The binder covers a largely hydrophobic surface of 5,6,7,8-tetrahydromethanopterin hydro-lyase, formed by one face of a helix and the proline-rich loops that follow it, with a few charged residues at the rim. These designs come without measured affinities: every structure and outcome here is a prediction.

Target sequence: MTQALQIGESFVGDGVNAAHVNTVFGHREGPAGVAWASALATPSQGHVPFVTVLRPSLPVKPLTLFVTKSAPAGDEHGLLIWGPAQAGIAAGVADALADAVISREQADSHVIIAAVWVNPKADDAEAVFANNRLSVRTALENGALSLPDTDDVIAARNSPANPFFTPQPRSDSPSQTVDSGSSE

Starting sequence of the 72-residue minibinder: SSMSFFYKFFSKDFLEKFYYLMYVLYKYGKNASDEDKEKIAELFLKLLNTDDEKEFEKLWDELEEVVEKIKR

Here is the predicted structure of the unmutated complex.
């Protein structure tokens, strides 16, 4: 009855050409298939789905739905999303299959949704391609391993970070003799 | 066992028909009622899970009909 639903995440690279990919992987008859079909039926501003291909007439296996995390911010951004980022996702899913992160049986019975973010200021197509390729491969592996572990999440609770914000470390002594500088 | 007929119908002609439908859904999808959106999702799910060619073609025709309605 229940097929394991795997959810993965990976952030690869730094700067404007970094890749951030989230994956859902599961049997096409289960919740992943429902989500896959629903996404196709309800495209919305900023979340345009696309069936991922290695090249025309060669969709990647498992069937992979490419979904953007935000609306394209102009033509150059759109070209980087639909060109090298999409190609990277296709190649990275194929890498996961080649590396047996996804079994050959799963290639036919399962689907992937890949949610992809490309920085609007990205400017290096080859870096976008390579980072997205590694990011989706890694996200799928993390999902298969049920990463992160709960203990790691708890341990990291005081040090969240993302490209837009990293909290300042607090001193062991909270005296204000130095400027510890929380951003306002 | 059997694979989704989506793989078998990813010829150049089917791919063009598929992306045309996605274009219509993207451009006109906000005109669709919740009932139409649910029907479209149901049809995509059936298509994803159908391994019979004649049933796939019937479902695809039904999908095209529903999607073409939302342009109006």
């Amino acid at each position: 009855m229940t097929q394991a639903l795997q959810i993965g995440e990976s952030f690869v690279g730094d700067g404007v050409n970094a890749a951030h990919v989230n994956t859902v992987f599961g049997h096409r008859e289960g919740p992943a298939g429902v989500a896959w079909a629903s996404a196709l039926a309800t495209p919305s501003q900023g979340h345009v789905p696309f069936v991922t291909v290695l090249r025309p007439s060669l969709p990647v296996k498992p069937l992979t739905l490419f979904v953007t995390k935000s609306a394209p911010a102009g033509d150059e951004h759109g070209l980087l999303i639909w060109g090298p980022a999409q190609a990277g996702i296709a190649a990275g899913v194929a890498d996961a299959l080649a590396d047996a992160v996804i079994s050959r049986e799963q290639a036919d019975s399962h689907v992937i949704i890949a949610a992809v973010w490309v920085n609007p200021k990205a400017d290096d197509a080859e870096a976008v391609f390579a980072n997205n390729r590694l990011s989706v491969r890694t996200a799928l592996e993390n999902g298969a391993l049920s990463l992160p572990d709960t203990d790691d999440v708890i341990a990291a609770r005081n040090s969240p970070a993302n490209p837009f914000f990293t909290p300042q470390p607090r001193s062991d002594s909270p005296s204000q003799t130095v400027d510890s500088g929380s951003s306002e | 066992s059997s694979m989704s007929f989506f793989y078998k119908f990813f010829s150049k002609d089917f791919l063009e028909k598929f992306y045309y439908l996605m274009y219509v859904l993207y451009k006109y999808g906000k005109n669709a009622s919740d009932e139409d959106k649910e029907k479209i999702a149901e049809l995509f799910l059936k298509l994803l899970n159908t391994d019979d060619e004649k049933e796939f073609e019937k479902l695809w025709d039904e999908l095209e009909e529903v999607v073409e309605k939302i342009k109006r």

Binder helix 3 lies against target G33, V34, W36, A37, L40 and A41. Helices 1 and 2, with the loop between them, cover the target stretch from P43 to L63. Each step changes the template, meaning the best design so far.

The first step combines F10K, F44Y and N49F, and predicted affinity is far lower. In the template, F10 rests on target V51 and P59, F44 covers target A37, L40 and A41, and N49 hydrogen-bonds to the backbone of target R28. The variant cannot be placed reliably on the target. A charge among nonpolar residues or the loss of the asparagine's bond could be responsible, but the changes cannot be judged separately. None is kept.

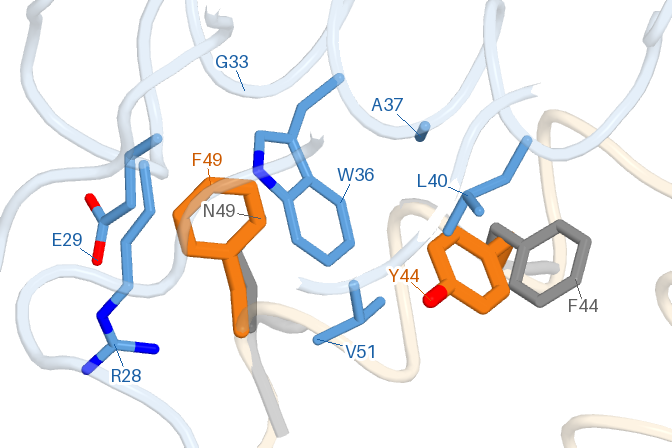
F44Y and N49F, laid onto the template's pose near target R28, E29, A37 and L40, with old side chains gray, new ones orange and target residues blue. Only one of the repeated predictions is pictured each time, with dashes for its possible hydrogen bonds; a bond that most other predictions lack is treated as absent in the text.

M3P with L45F gives higher predicted affinity, and both enter the template. Proline keeps the methionine's contact with target D108 and may stiffen the binder's opening loop. F45 still touches target G33 and V34 but exchanges A37 for E29. Glycine leaves room on a helix surface for a flat ring, which may help, though either change could account for the gain.

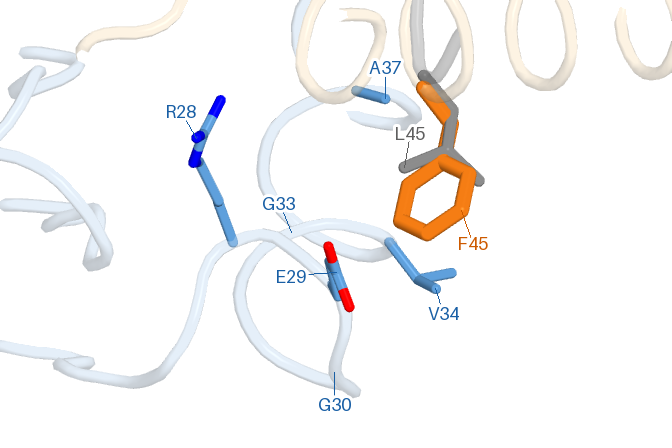
L45F beside target E29, G33, V34 and A37.

With F44K alone, predicted affinity is far lower, and no dependable binding arrangement emerges. Target A37, L40 and A41 offer no charged partner, so a lysine here would probably give up its surrounding water with little in return. F44 stays.

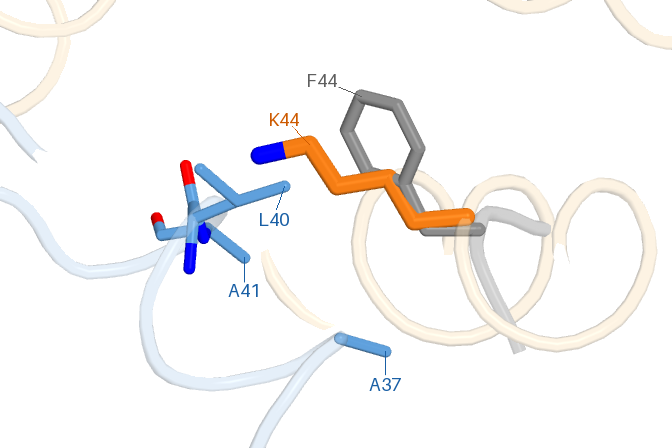
F44K facing target A37, L40 and A41.

L48I leaves predicted affinity lower and is discarded. The backbone hydrogen bond to target R28 survives, as do contacts with G33 and W36, but the side chain leaves R28 and V111 for L63. Isoleucine branches closer to the backbone and seems to fit this hollow less well, even though binder Y19 and K37 gain contacts elsewhere.

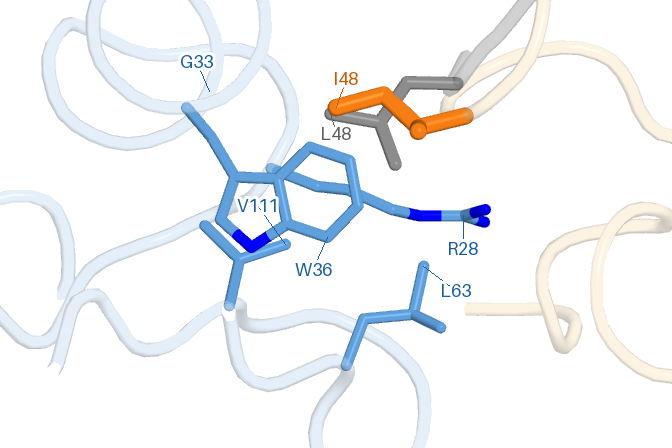
L48I among target R28, G33, W36, L63 and V111.

The next step joins P3M, F44Y and F45L, and predicted affinity is lower. M3 and L45 recover their original contacts, while Y44 covers the same target residues as phenylalanine. Undoing the earlier gain could explain the decline, so the result says little about tyrosine itself. The template stands.

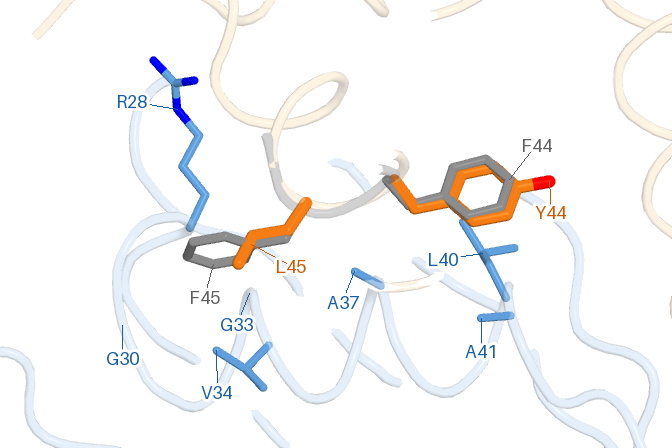
F45L and F44Y along target G33, V34, A37, L40 and A41.

Predicted affinity is far higher after F10W, M22Q and Y26S, and all three are carried forward. W10 retains target V51, V53 and P59, reaches S57, and hydrogen-bonds to the backbone of P56. Binder Y7 also gains a bond to the backbone of target V60. The other changes reduce contact: Q22 keeps target L40 but releases P43 and P49, and S26 only grazes P43 and V48, where tyrosine lay against them, S44 and Q45. The new contacts point toward tryptophan, although this step does not isolate it.

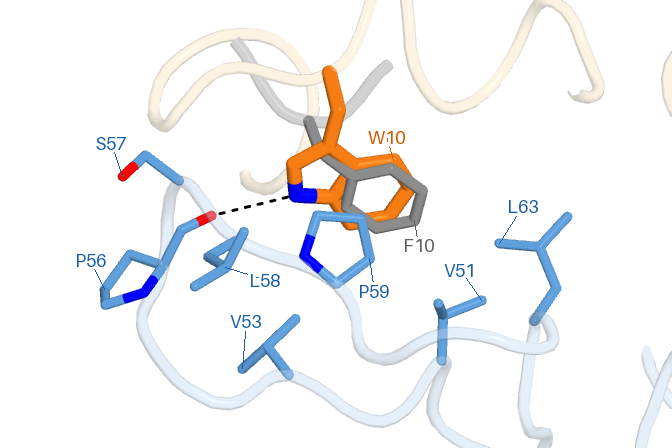
F10W beside target V51, V53, P56, S57 and P59.

F6I together with K12M yields lower predicted affinity, so neither is retained. F6 touches target W36 and L63, whereas isoleucine reaches only L63. M12 settles against target P56, which lysine merely brushed. Losing the contact between aromatic rings plausibly outweighs that addition.

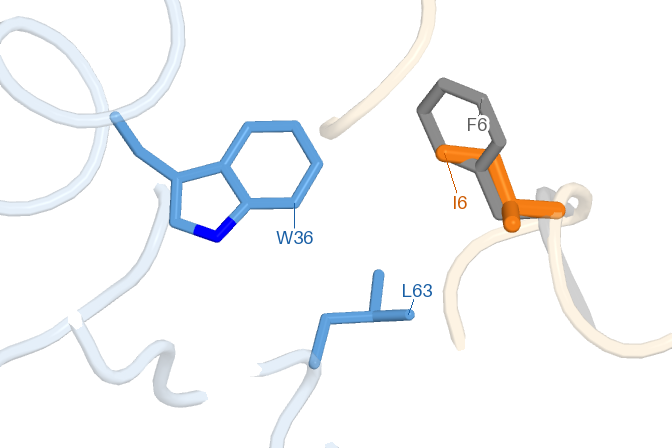
F6I next to target W36 and L63.

Q22Y makes predicted affinity far lower. Glutamine sits against target L40, but tyrosine meets V48 instead. Methionine also reached L40, which suggests that this spot accommodates a slender, flexible chain more readily than a rigid ring. Q22 remains.

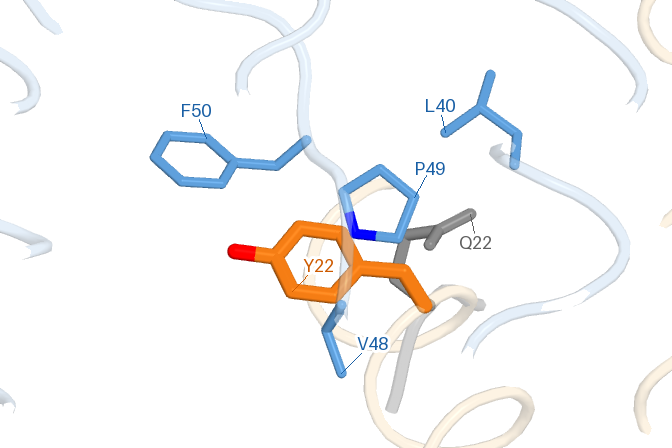
Q22Y near target L40, V48, P49 and F50.

For Y19L, I40M and F44I together, predicted affinity is lower, and the set is dropped. L19 still touches target F50, which binder Q22 now meets too. M40 has only a marginal hold on target A41, while I44 adds W36 to the residues that phenylalanine covered. Touching more residues need not mean fitting better. The looser contact at binder position 40 or the loss of either ring may be the cost.

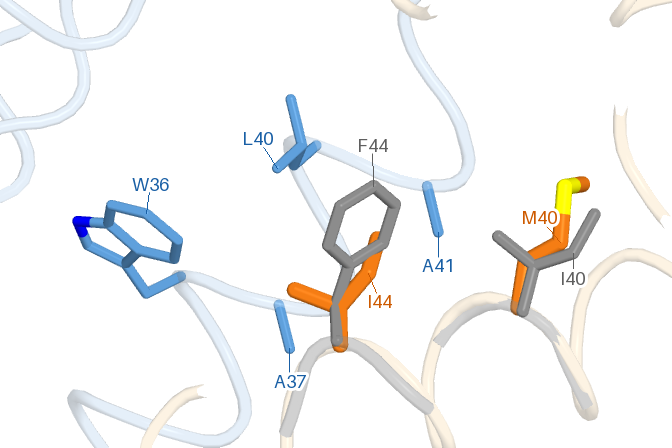
F44I and I40M against target W36, A37, L40 and A41.

The single reversal W10F gives far lower predicted affinity. Phenylalanine keeps target V51, V53 and P59, but the S57 contact and the hydrogen bond to P56 disappear, along with binder Y7's bond to target V60. This isolates the value of W10, which stays. Its indole probably suits the loop because it offers both a broad nonpolar face and an NH for a backbone carbonyl.

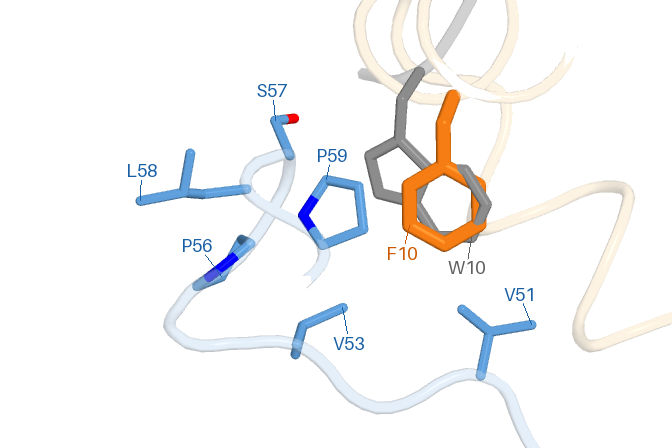
W10F beside target V51, V53, P56, S57 and P59.

When F18Y accompanies F44D, predicted affinity is far lower and both are set aside. F18 and F44 share target L40 in the template, with F18 also touching V51. The variant has no trustworthy pose from which to read contacts. Aspartate is the likelier cause, since lysine also fares poorly on this nonpolar patch, but the added hydroxyl at binder position 18 may contribute.

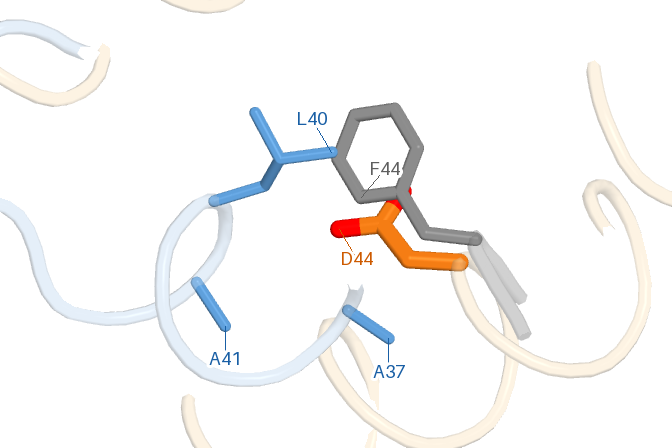
F44D facing target A37, L40 and A41.

S2Q and A41V together bring lower predicted affinity, leaving the template as it is. Binder position 2 keeps its hydrogen bond to target R28, made through its own backbone. Valine presses against target A37, S38 and A41, which the binder's alanine only skimmed, while binder K37 loses target T42. The extra bulk may hold the helices slightly apart.

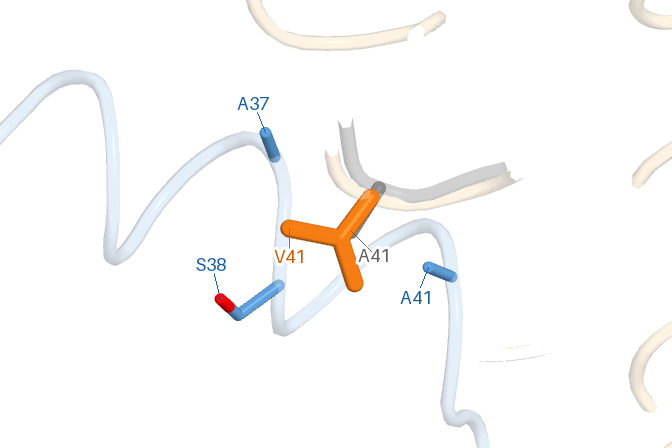
Binder change A41V opposite target A37, S38 and A41.

Combining F6V, K37S and A41L sends predicted affinity far lower, and none is adopted. V6 loses target W36 and scarcely reaches R28 and L63, S37 lets go of target T42, and L41 meets target A37 and S38. Elsewhere, binder S2 loses its bond to target R28, W10 leaves V53, and Y7 trades its bond to V60 for one to A107. Such scattered effects suggest that the whole binder shifts.

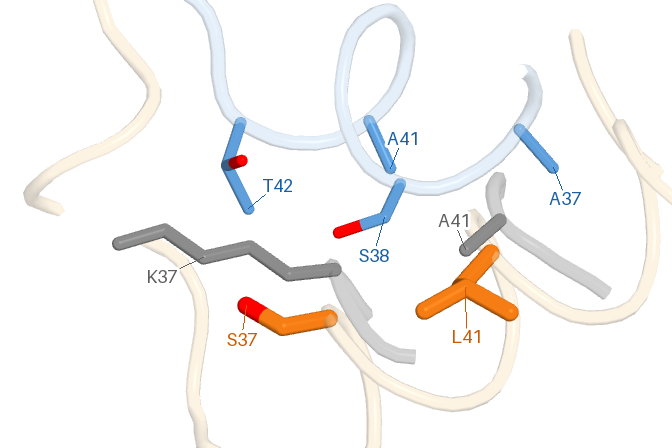
A41L and K37S near target A37, S38, A41 and T42.

With L25A, predicted affinity is far lower, so leucine is kept. Both side chains touch target P43, and the only contact lost is the one between binder W10 and target V53. The contacts hardly explain so large an effect. Leucine may fill space at the interface or support the binder's own fold.

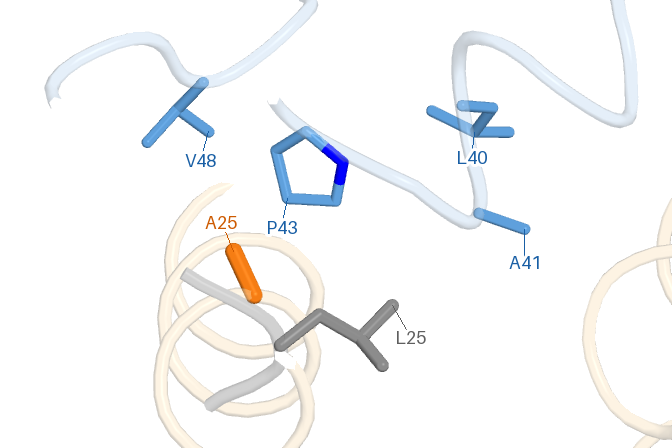
L25A near target L40, A41, P43 and V48.

F44Y, now made alone, gives higher predicted affinity and joins the template. Tyrosine keeps target A37 and L40 but leaves A41. Binder F18 gains target F50 and Q22 forms a hydrogen bond to the backbone of target L40, while L48 loses its backbone bond to target R28. The hydroxyl shows no bond to the target, so the benefit may come from a small resettling of the interface. Tyrosine's earlier appearances, with other changes and on other templates, did not reveal this gain.

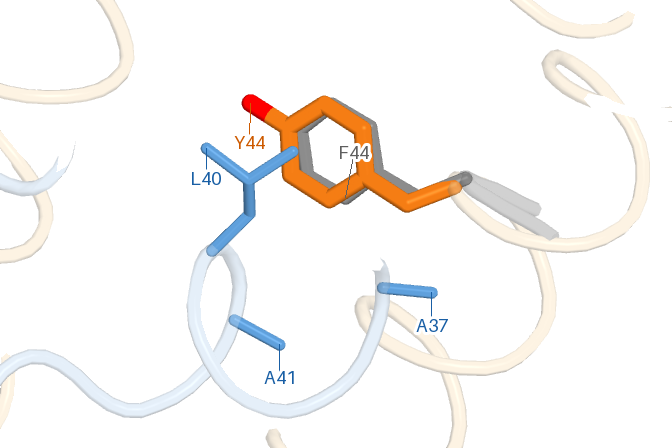
F44Y against target A37, L40 and A41.

Predicted affinity is lower with F6W, which is not carried forward. Tryptophan touches target W36 and L63 just as phenylalanine does, so the contacts give no clear reason. Taken with the isoleucine and valine variants, the result suggests a site sized for a single ring.

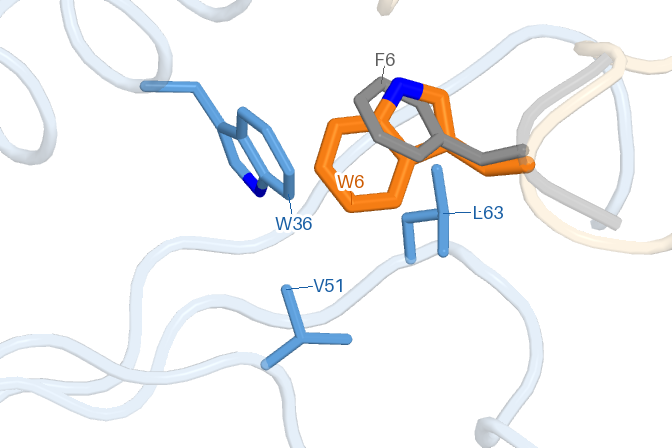
F6W beside target W36, V51 and L63.

Y7R, Y19H and L48M together leave predicted affinity far lower, and the template is unchanged. Y7 lies along target P59, K61 and L63 and hydrogen-bonds to the backbone of V60 and L63, whereas arginine makes no lasting contact. H19 keeps target F50, and M48 exchanges target R28 and V111 for A37. Binder F6 moves from target W36 to R28 and V111, F9 gains V51, and S2 and P3 lose their partners. The loss of Y7 is a likely cause, though it is not tested alone.

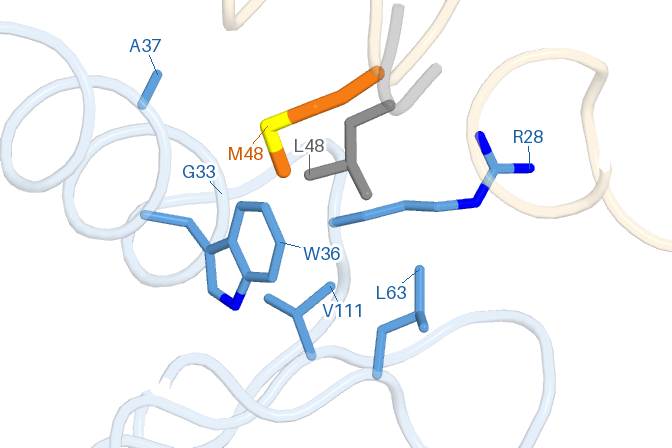
L48M among target R28, G33, W36, A37 and V111.

The best design carries M3P, F10W, M22Q, Y26S, F44Y and L45F. Its interface is modelled with confidence, and its predicted affinity is far higher than that of the starting design.

Final sequence: SSPSFFYKFWSKDFLEKFYYLQYVLSKYGKNASDEDKEKIAELYFKLLNTDDEKEFEKLWDELEEVVEKIKR

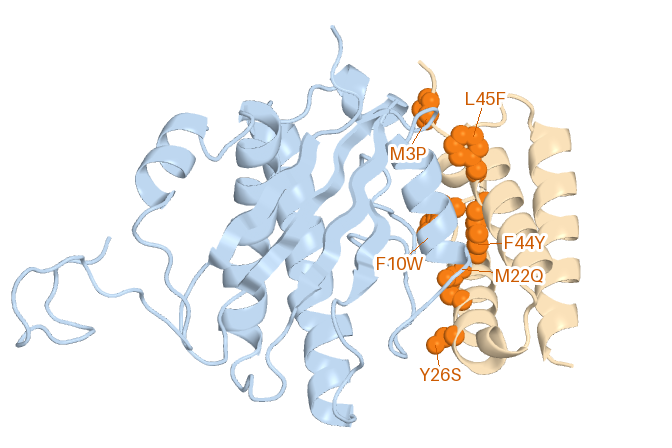
The final complex, with the target pale blue, the binder pale orange and the side chains that differ from the start shown as orange spheres.

Against this target, the predictions favor aromatic side chains that cover nonpolar patches, supported by hydrogen bonds to exposed backbone. The clearest preferences are tryptophan at binder position 10, against the target loop from V51 to P59, and an uncharged ring at 44, preferably tyrosine, over target A37 and L40. Binder position 6 favors phenylalanine beside target W36, 22 a flexible chain such as glutamine near target L40, and 25 and 48 leucine. Binder Y7, F18 and N49, a small residue at 41, and the P3 and F45 pair also belong to the favored design, though their evidence comes from combined changes. The predictions argue against charge at 44 and probably at 7 and 10, a ring at 22, trimming 25 to alanine, and adding bulk at 6 or 41 simply to enlarge the contact.